Interviewer: Which residue defines this site?

Designer: A serine set in a glycine-rich loop of the target, a protein-glutamate methylesterase from Desulfosporosinus sp.

Interviewer: The target sequence is MKYDILAIGGSAGGINALKKVLHNFRYASEVAIIIIQHLSPSSKSYLRTIVSGMIHMNVYEIEDKMQIKRGTVFIAPPNYHVLIEKDGMFTLTVTEKVCFARPSIDVTFESIADTFGESAIGMLLTGANQDGGQGLKLIREAGGYTIVQNPNTAEAREMPEYAIKHADPNEIIGLEEIGSRLNQIIISAGENR

The starting minibinder, 63 residues long, is MRERERDEIIEEIEKLLQEEKKEERRYYEEHGDSRSGEPYDNYVSIREIIEARIEILLARLKQ

How do they meet?

Designer: Mostly through the binder's second helix. Binder D41 hydrogen-bonds to that serine, target S11, while E48 bonds to the backbone of target G13 through N16, and I49 rests against target I15, L39 and I50. All structures and binding effects here are computed from models, not measured. Each design is compared with the parent sequence, the best one so far.

Interviewer: Is I46E harmful or helpful?

Designer: Very helpful, the predictions say, and it becomes the parent sequence. The isoleucine merely leans on target S40, whereas glutamate hydrogen-bonds to target S40 and S43. A polar group plausibly suits this serine-rich loop better.

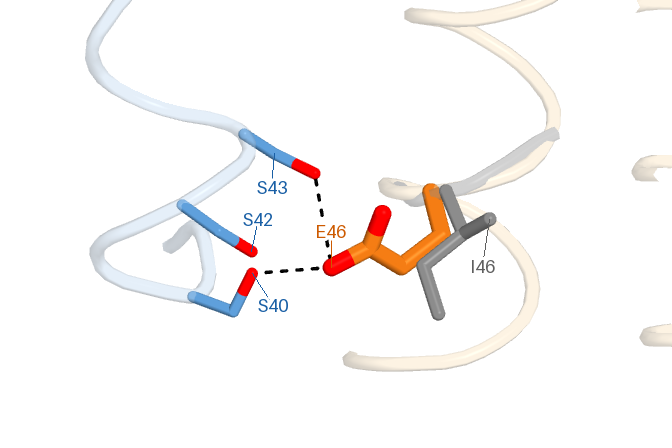
I46E beside target S40, S42 and S43, with the old side chain gray, the new one orange and target residues blue. Only one of the repeated predictions is pictured each time, with dashes for its possible hydrogen bonds; a bond that most other predictions lack is treated as absent in the text.

Interviewer: Is binding gained or reduced with D33N/V44S/E46I?

Designer: Greatly reduced, as modelled. The binder shifts pose, position 44 leaves target A12, and position 46 loses its serine bonds. Loop position 33 makes no steady contact either way. Undoing the previous swap is a likely contributor.

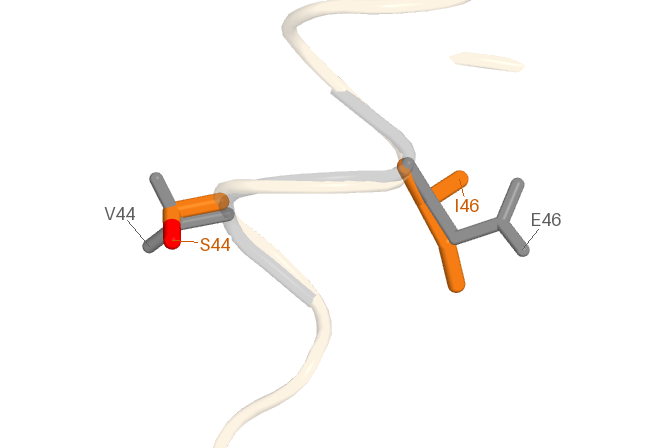
E46I and V44S, with the old binder laid onto the new pose and no target residue close enough to draw.

Interviewer: With S45T/A52F/L58E, does the binder become less sticky?

Designer: No, it is predicted to be stickier, and this is the new parent sequence. Alanine 52 reaches only target I50, but phenylalanine spreads across target I15, N16, K19, I50 and M54, a largely greasy patch. T45 rests on target L39 and bonds to the backbone of target S40 instead of H38. E58 makes no steady contact. The ring looks useful, though it isn't isolated.

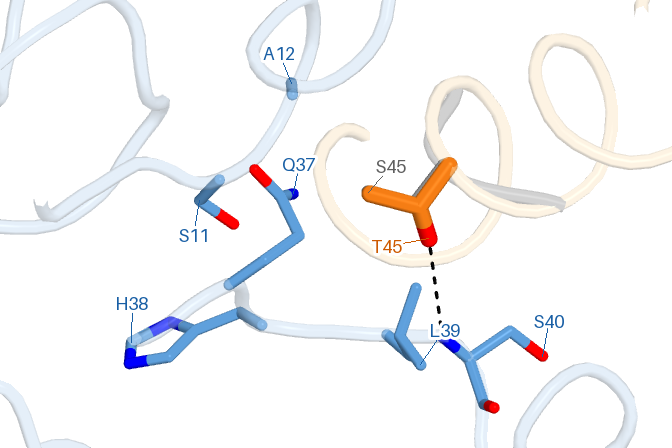
S45T among target S11, Q37, H38, L39 and S40.

Interviewer: Imagine the parent sequence with only T45S. How would affinity compare?

Designer: Predicted affinity is lower. Serine still touches target L39 but loses the bond to target S40's backbone. Threonine's extra methyl may help seat the side chain.

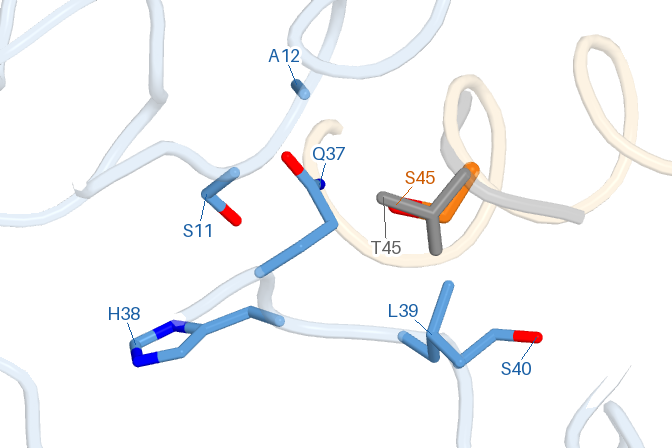
T45S near target H38, L39 and S40.

Interviewer: Does R35Y/G37A/E46R help or harm?

Designer: It harms predicted binding badly. Binder R35 has a salt bridge to target E155 that tyrosine cannot make. Alanine loses G37's backbone bond to target A128, and R46 only leans on target S40, without glutamate's hydrogen bonds. Any of these could matter.

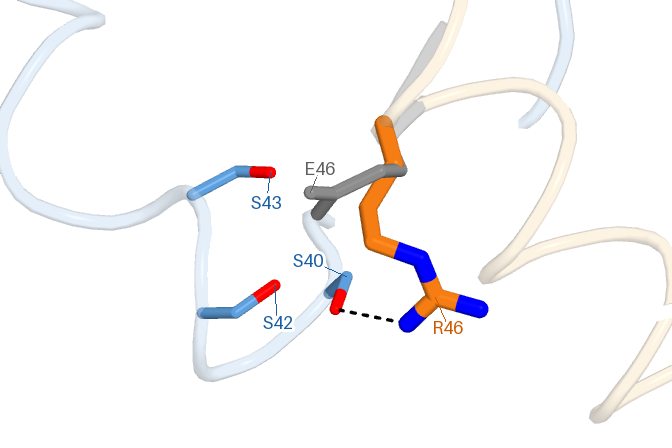
E46R beside target S40, S42 and S43.

Interviewer: Is binding gained or reduced with Y40R?

Designer: Neither; the prediction is about unchanged. The tyrosine lies on target A12, A128 and A156 and bonds to target E155. Arginine keeps much of that packing and bridges to target E158, but neighbouring contacts slip, so it may be an even trade.

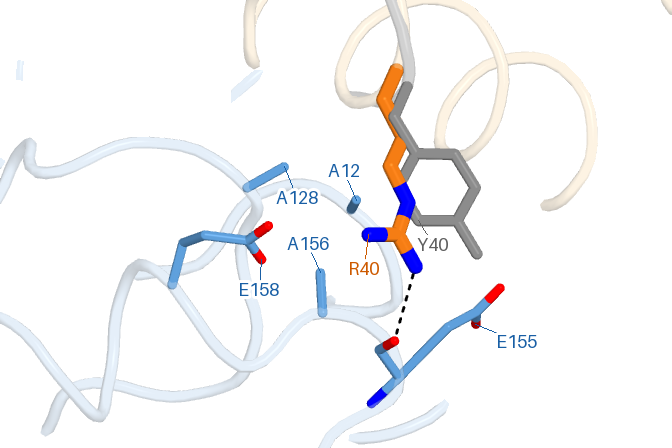
Y40R among target A12, A128, E155, A156 and E158.

Interviewer: Does E38F make the binder less sticky?

Designer: No, about equally sticky in the model. Glutamate grazes target F100, while phenylalanine settles against target C99, F100, A101 and N129. The contacts don't explain why that brings no gain.

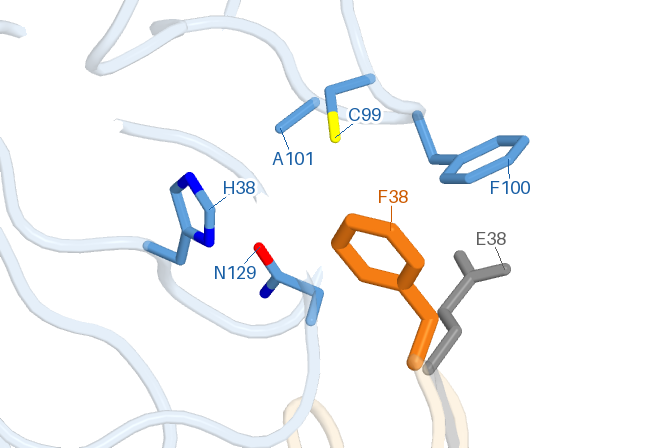
E38F near target C99, F100, A101 and N129.

Interviewer: Suppose only N42Y/E48T/I49Y/F52M differs. How does affinity compare?

Designer: Expected affinity is far lower. T48 loses glutamate's bonds to target G13, I15 and N16. These begin a helix, where exposed backbone NH groups welcome a carboxylate. Y49 leaves target I15 and L39, M52 keeps only target I50, and Y42 turns from target S40 to R102. The blame can't be divided.

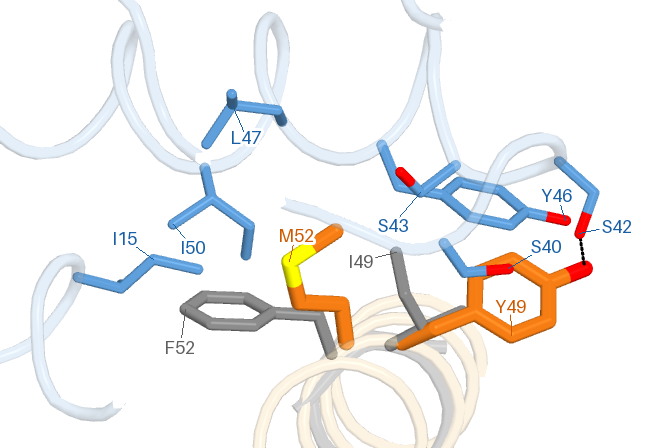
I49Y and F52M near target I15, Y46 and I50, with the old binder laid onto the new pose.

Interviewer: Is E46D/I49N/F52L harmful or helpful?

Designer: Harmful, going by the prediction. D46 still bonds to target S43. N49 trades greasy contacts for backbone bonds to target K44 and Y46, while L52 keeps target I15 and I50 but misses K19 and M54. Poorer coverage of the hydrophobic patch is a plausible cause.

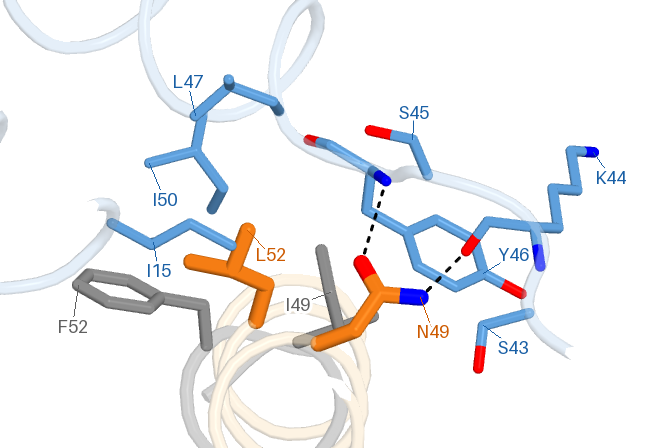
F52L and I49N near target I15, K44, Y46, L47 and I50.

Interviewer: Is binding gained or reduced with R35Q/V44I/E46D/I49L?

Designer: Sharply reduced, by prediction. Q35 and I44 both lose their predecessors' contact with target E155, and L49 retains only target I15. D46 still bonds to the serine loop, so the other swaps look more suspect.

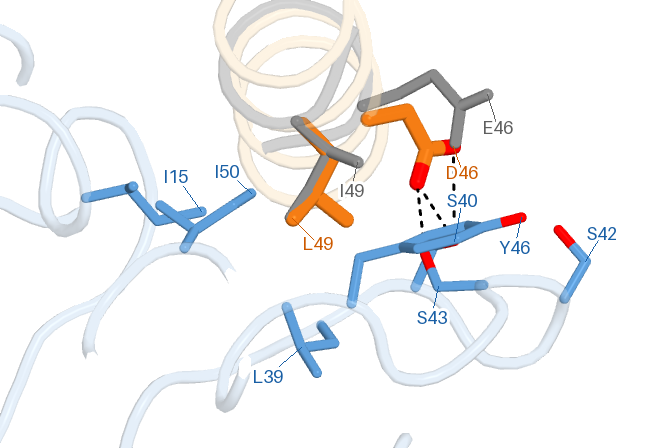
I49L and E46D near target I15, L39, S40 and S43.

Interviewer: With D41E/E46K/R47L/E48I, is the binder less sticky?

Designer: Yes, far less in the prediction, and the model finds no reliable placement, so the new contacts are unknown. The swaps lengthen the acid at target S11, reverse the charge by target S43, and remove the groups bonding to target E155 and N16. That is probably too much polar anchoring disturbed at once.

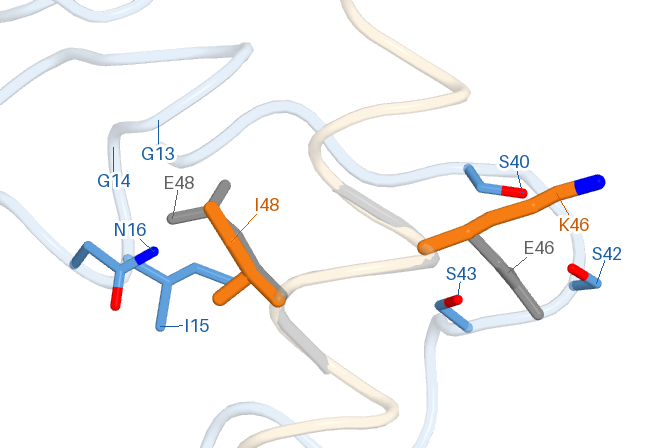
E48I and E46K laid onto the earlier design's pose, near target G13 through N16, S40 and S43.

Interviewer: Picture the parent sequence with V44I/E46Y/E55D. How does affinity compare?

Designer: Predicted affinity is comparable. I44 keeps target A12, Y46 rests on target S40 without the serine bonds, and the shorter D55 loses the salt bridge to target K19. Binder R47's bridge to target E155 goes too. The contacts don't explain this tolerance, but those bonds appear dispensable here.

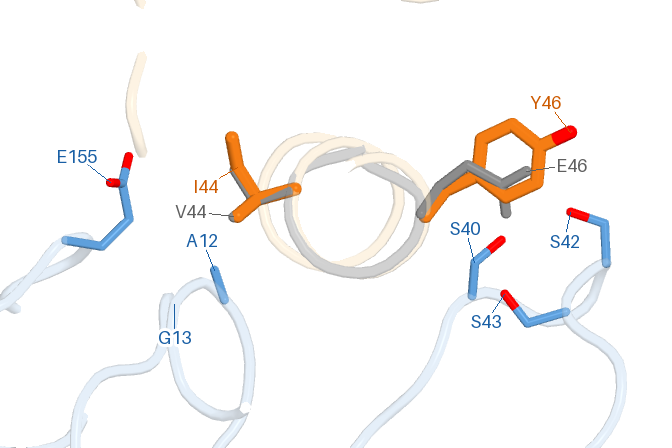
V44I and E46Y near target A12, S40, S43 and E155.

Interviewer: Is I49L alone harmful or helpful?

Designer: Harmful, the model suggests. Isoleucine touches target I15, L39, S43, Y46 and I50, whereas leucine keeps just S43. Binder R53 also loses its bond to target Y46. Both side chains are equally large and greasy, so the branching probably matters.

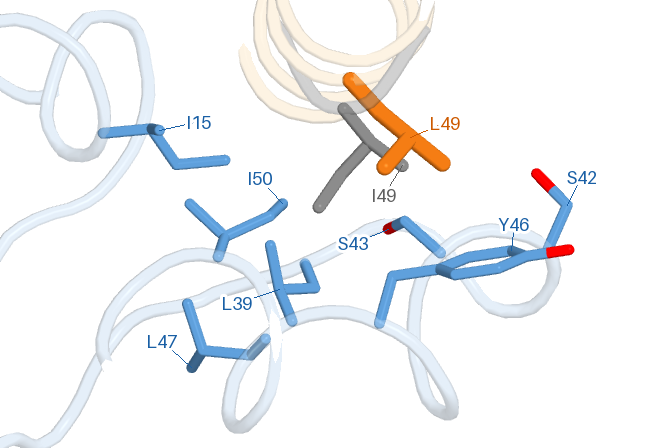
I49L among target I15, L39, S43, Y46 and I50.

Interviewer: Is binding gained or reduced with R35L/E46D/R53L?

Designer: Much reduced, as computed. L35 loses the bridge to target E155, and binder Y40 and V44 let go of that glutamate too. L53 touches target Y46 and I50 but cannot hydrogen-bond, while D46 keeps serine bonds. Every design replacing R35 so far fares badly, though always alongside other swaps.

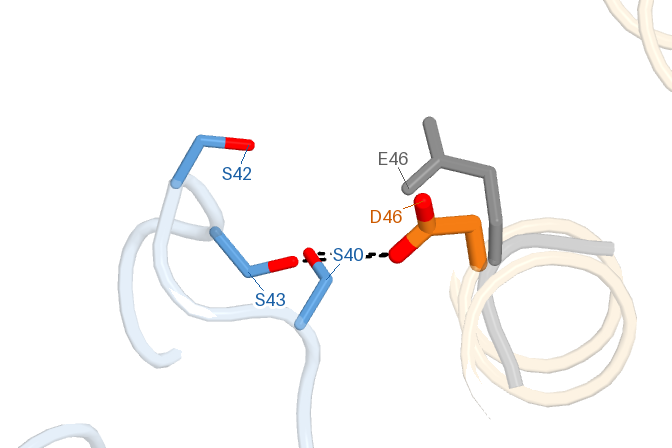
E46D beside target S40, S42 and S43.

Interviewer: Does E19R/H31Y/N42Y/V44S leave the binder less sticky?

Designer: No, it is modelled as stickier and becomes the parent sequence. Y42 covers target P41 as well as the S40 that asparagine touches. S44 keeps valine's contact with target A12 and adds bonds to target E155 and the G13 backbone. Positions 19 and 31, in the first helix, make no steady contact before or after. N42Y and V44S each appear in a much poorer design too, so context seems important, and neither earns sole credit.

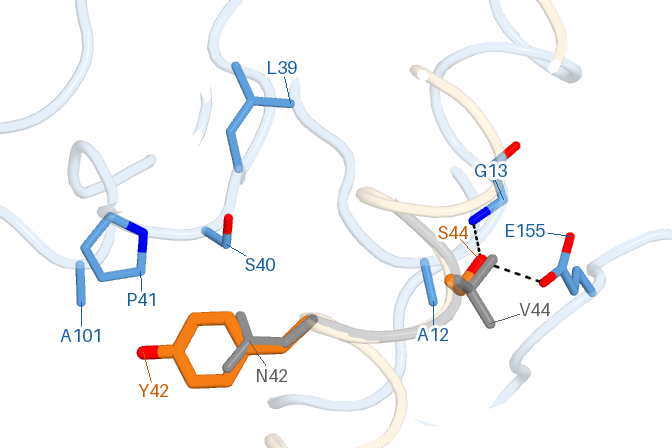
N42Y and V44S near target A12, G13, S40, P41 and E155.

Interviewer: Imagine changing only E46D now. How would affinity compare?

Designer: It is expected to stay roughly unchanged. Glutamate bonds to target S43, and aspartate to S40 and S43. Either acid seems to serve, which suggests the earlier designs containing E46D suffer from their other swaps.

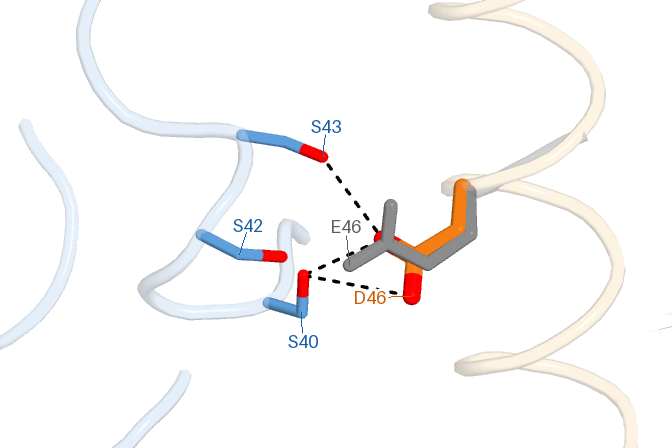
E46D next to target S40, S42 and S43.

Interviewer: Is E38L/D41G/R53M harmful or helpful?

Designer: Harmful, as predicted by the model. Glycine abandons D41's bonds to target S11, A12, A128 and N129. M53 rests on target Y46, T49 and I50 without arginine's hydrogen bond, and L38 gains contact with target H38 and A101. The added packing apparently can't repay the lost polar bonds.

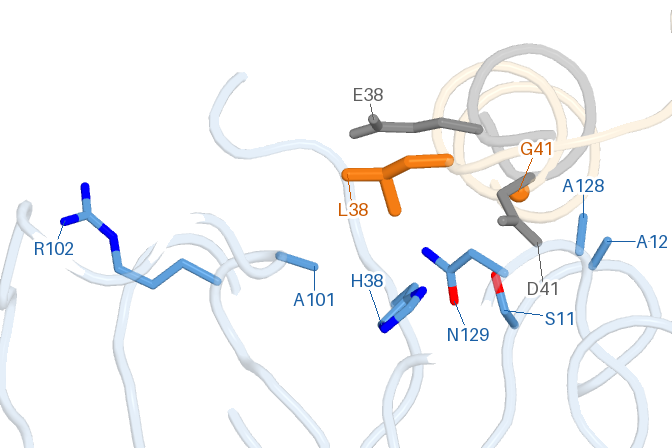
D41G and E38L near target S11, A12, H38, A101, A128 and N129.

Interviewer: Which design is best overall?

Designer: The one carrying E19R/H31Y/N42Y/V44S/S45T/I46E/A52F/L58E. Its interface is confidently modelled, and its predicted binding is far better than at the start.

Its sequence is MRERERDEIIEEIEKLLQREKKEERRYYEEYGDSRSGEPYDYYSTEREIIEFRIEILEARLKQ

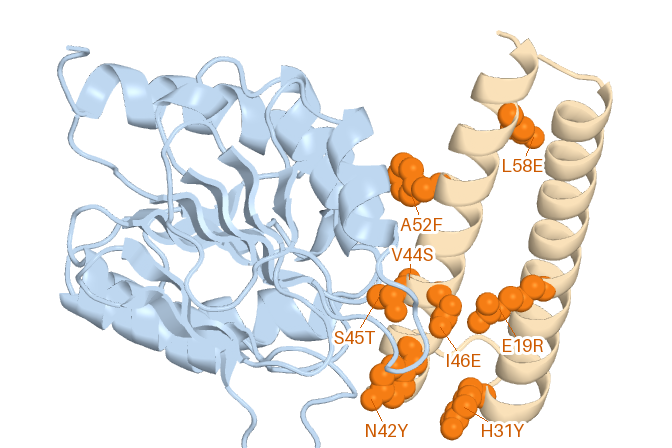
The whole final complex, target pale blue and binder pale orange, with side chains that differ from the start as orange spheres.

Interviewer: What does this target want from a binder?

Designer: The predictions favor polar anchors beside a closely fitted greasy patch. Binder D41 bonds around target S11, and E48 caps the target helix at G14 through N16, though neither is swapped alone. Position 46 prefers an acid to isoleucine by the target's serine loop, with tyrosine tolerated in one combination. Position 45 prefers threonine to serine. Against target I15 and its neighbours, the favored pair is isoleucine at 49 and, less certainly, phenylalanine at 52.

Around target E155, the models favor keeping binder R35 and either tyrosine or arginine at 40. Binder Y42 and S44 belong to the best combination, while extra bulk at 38 brings no predicted gain. Avoid leucine at 49, and be wary of replacing G37 or R53, putting a positive charge at 46, or stripping several polar anchors together.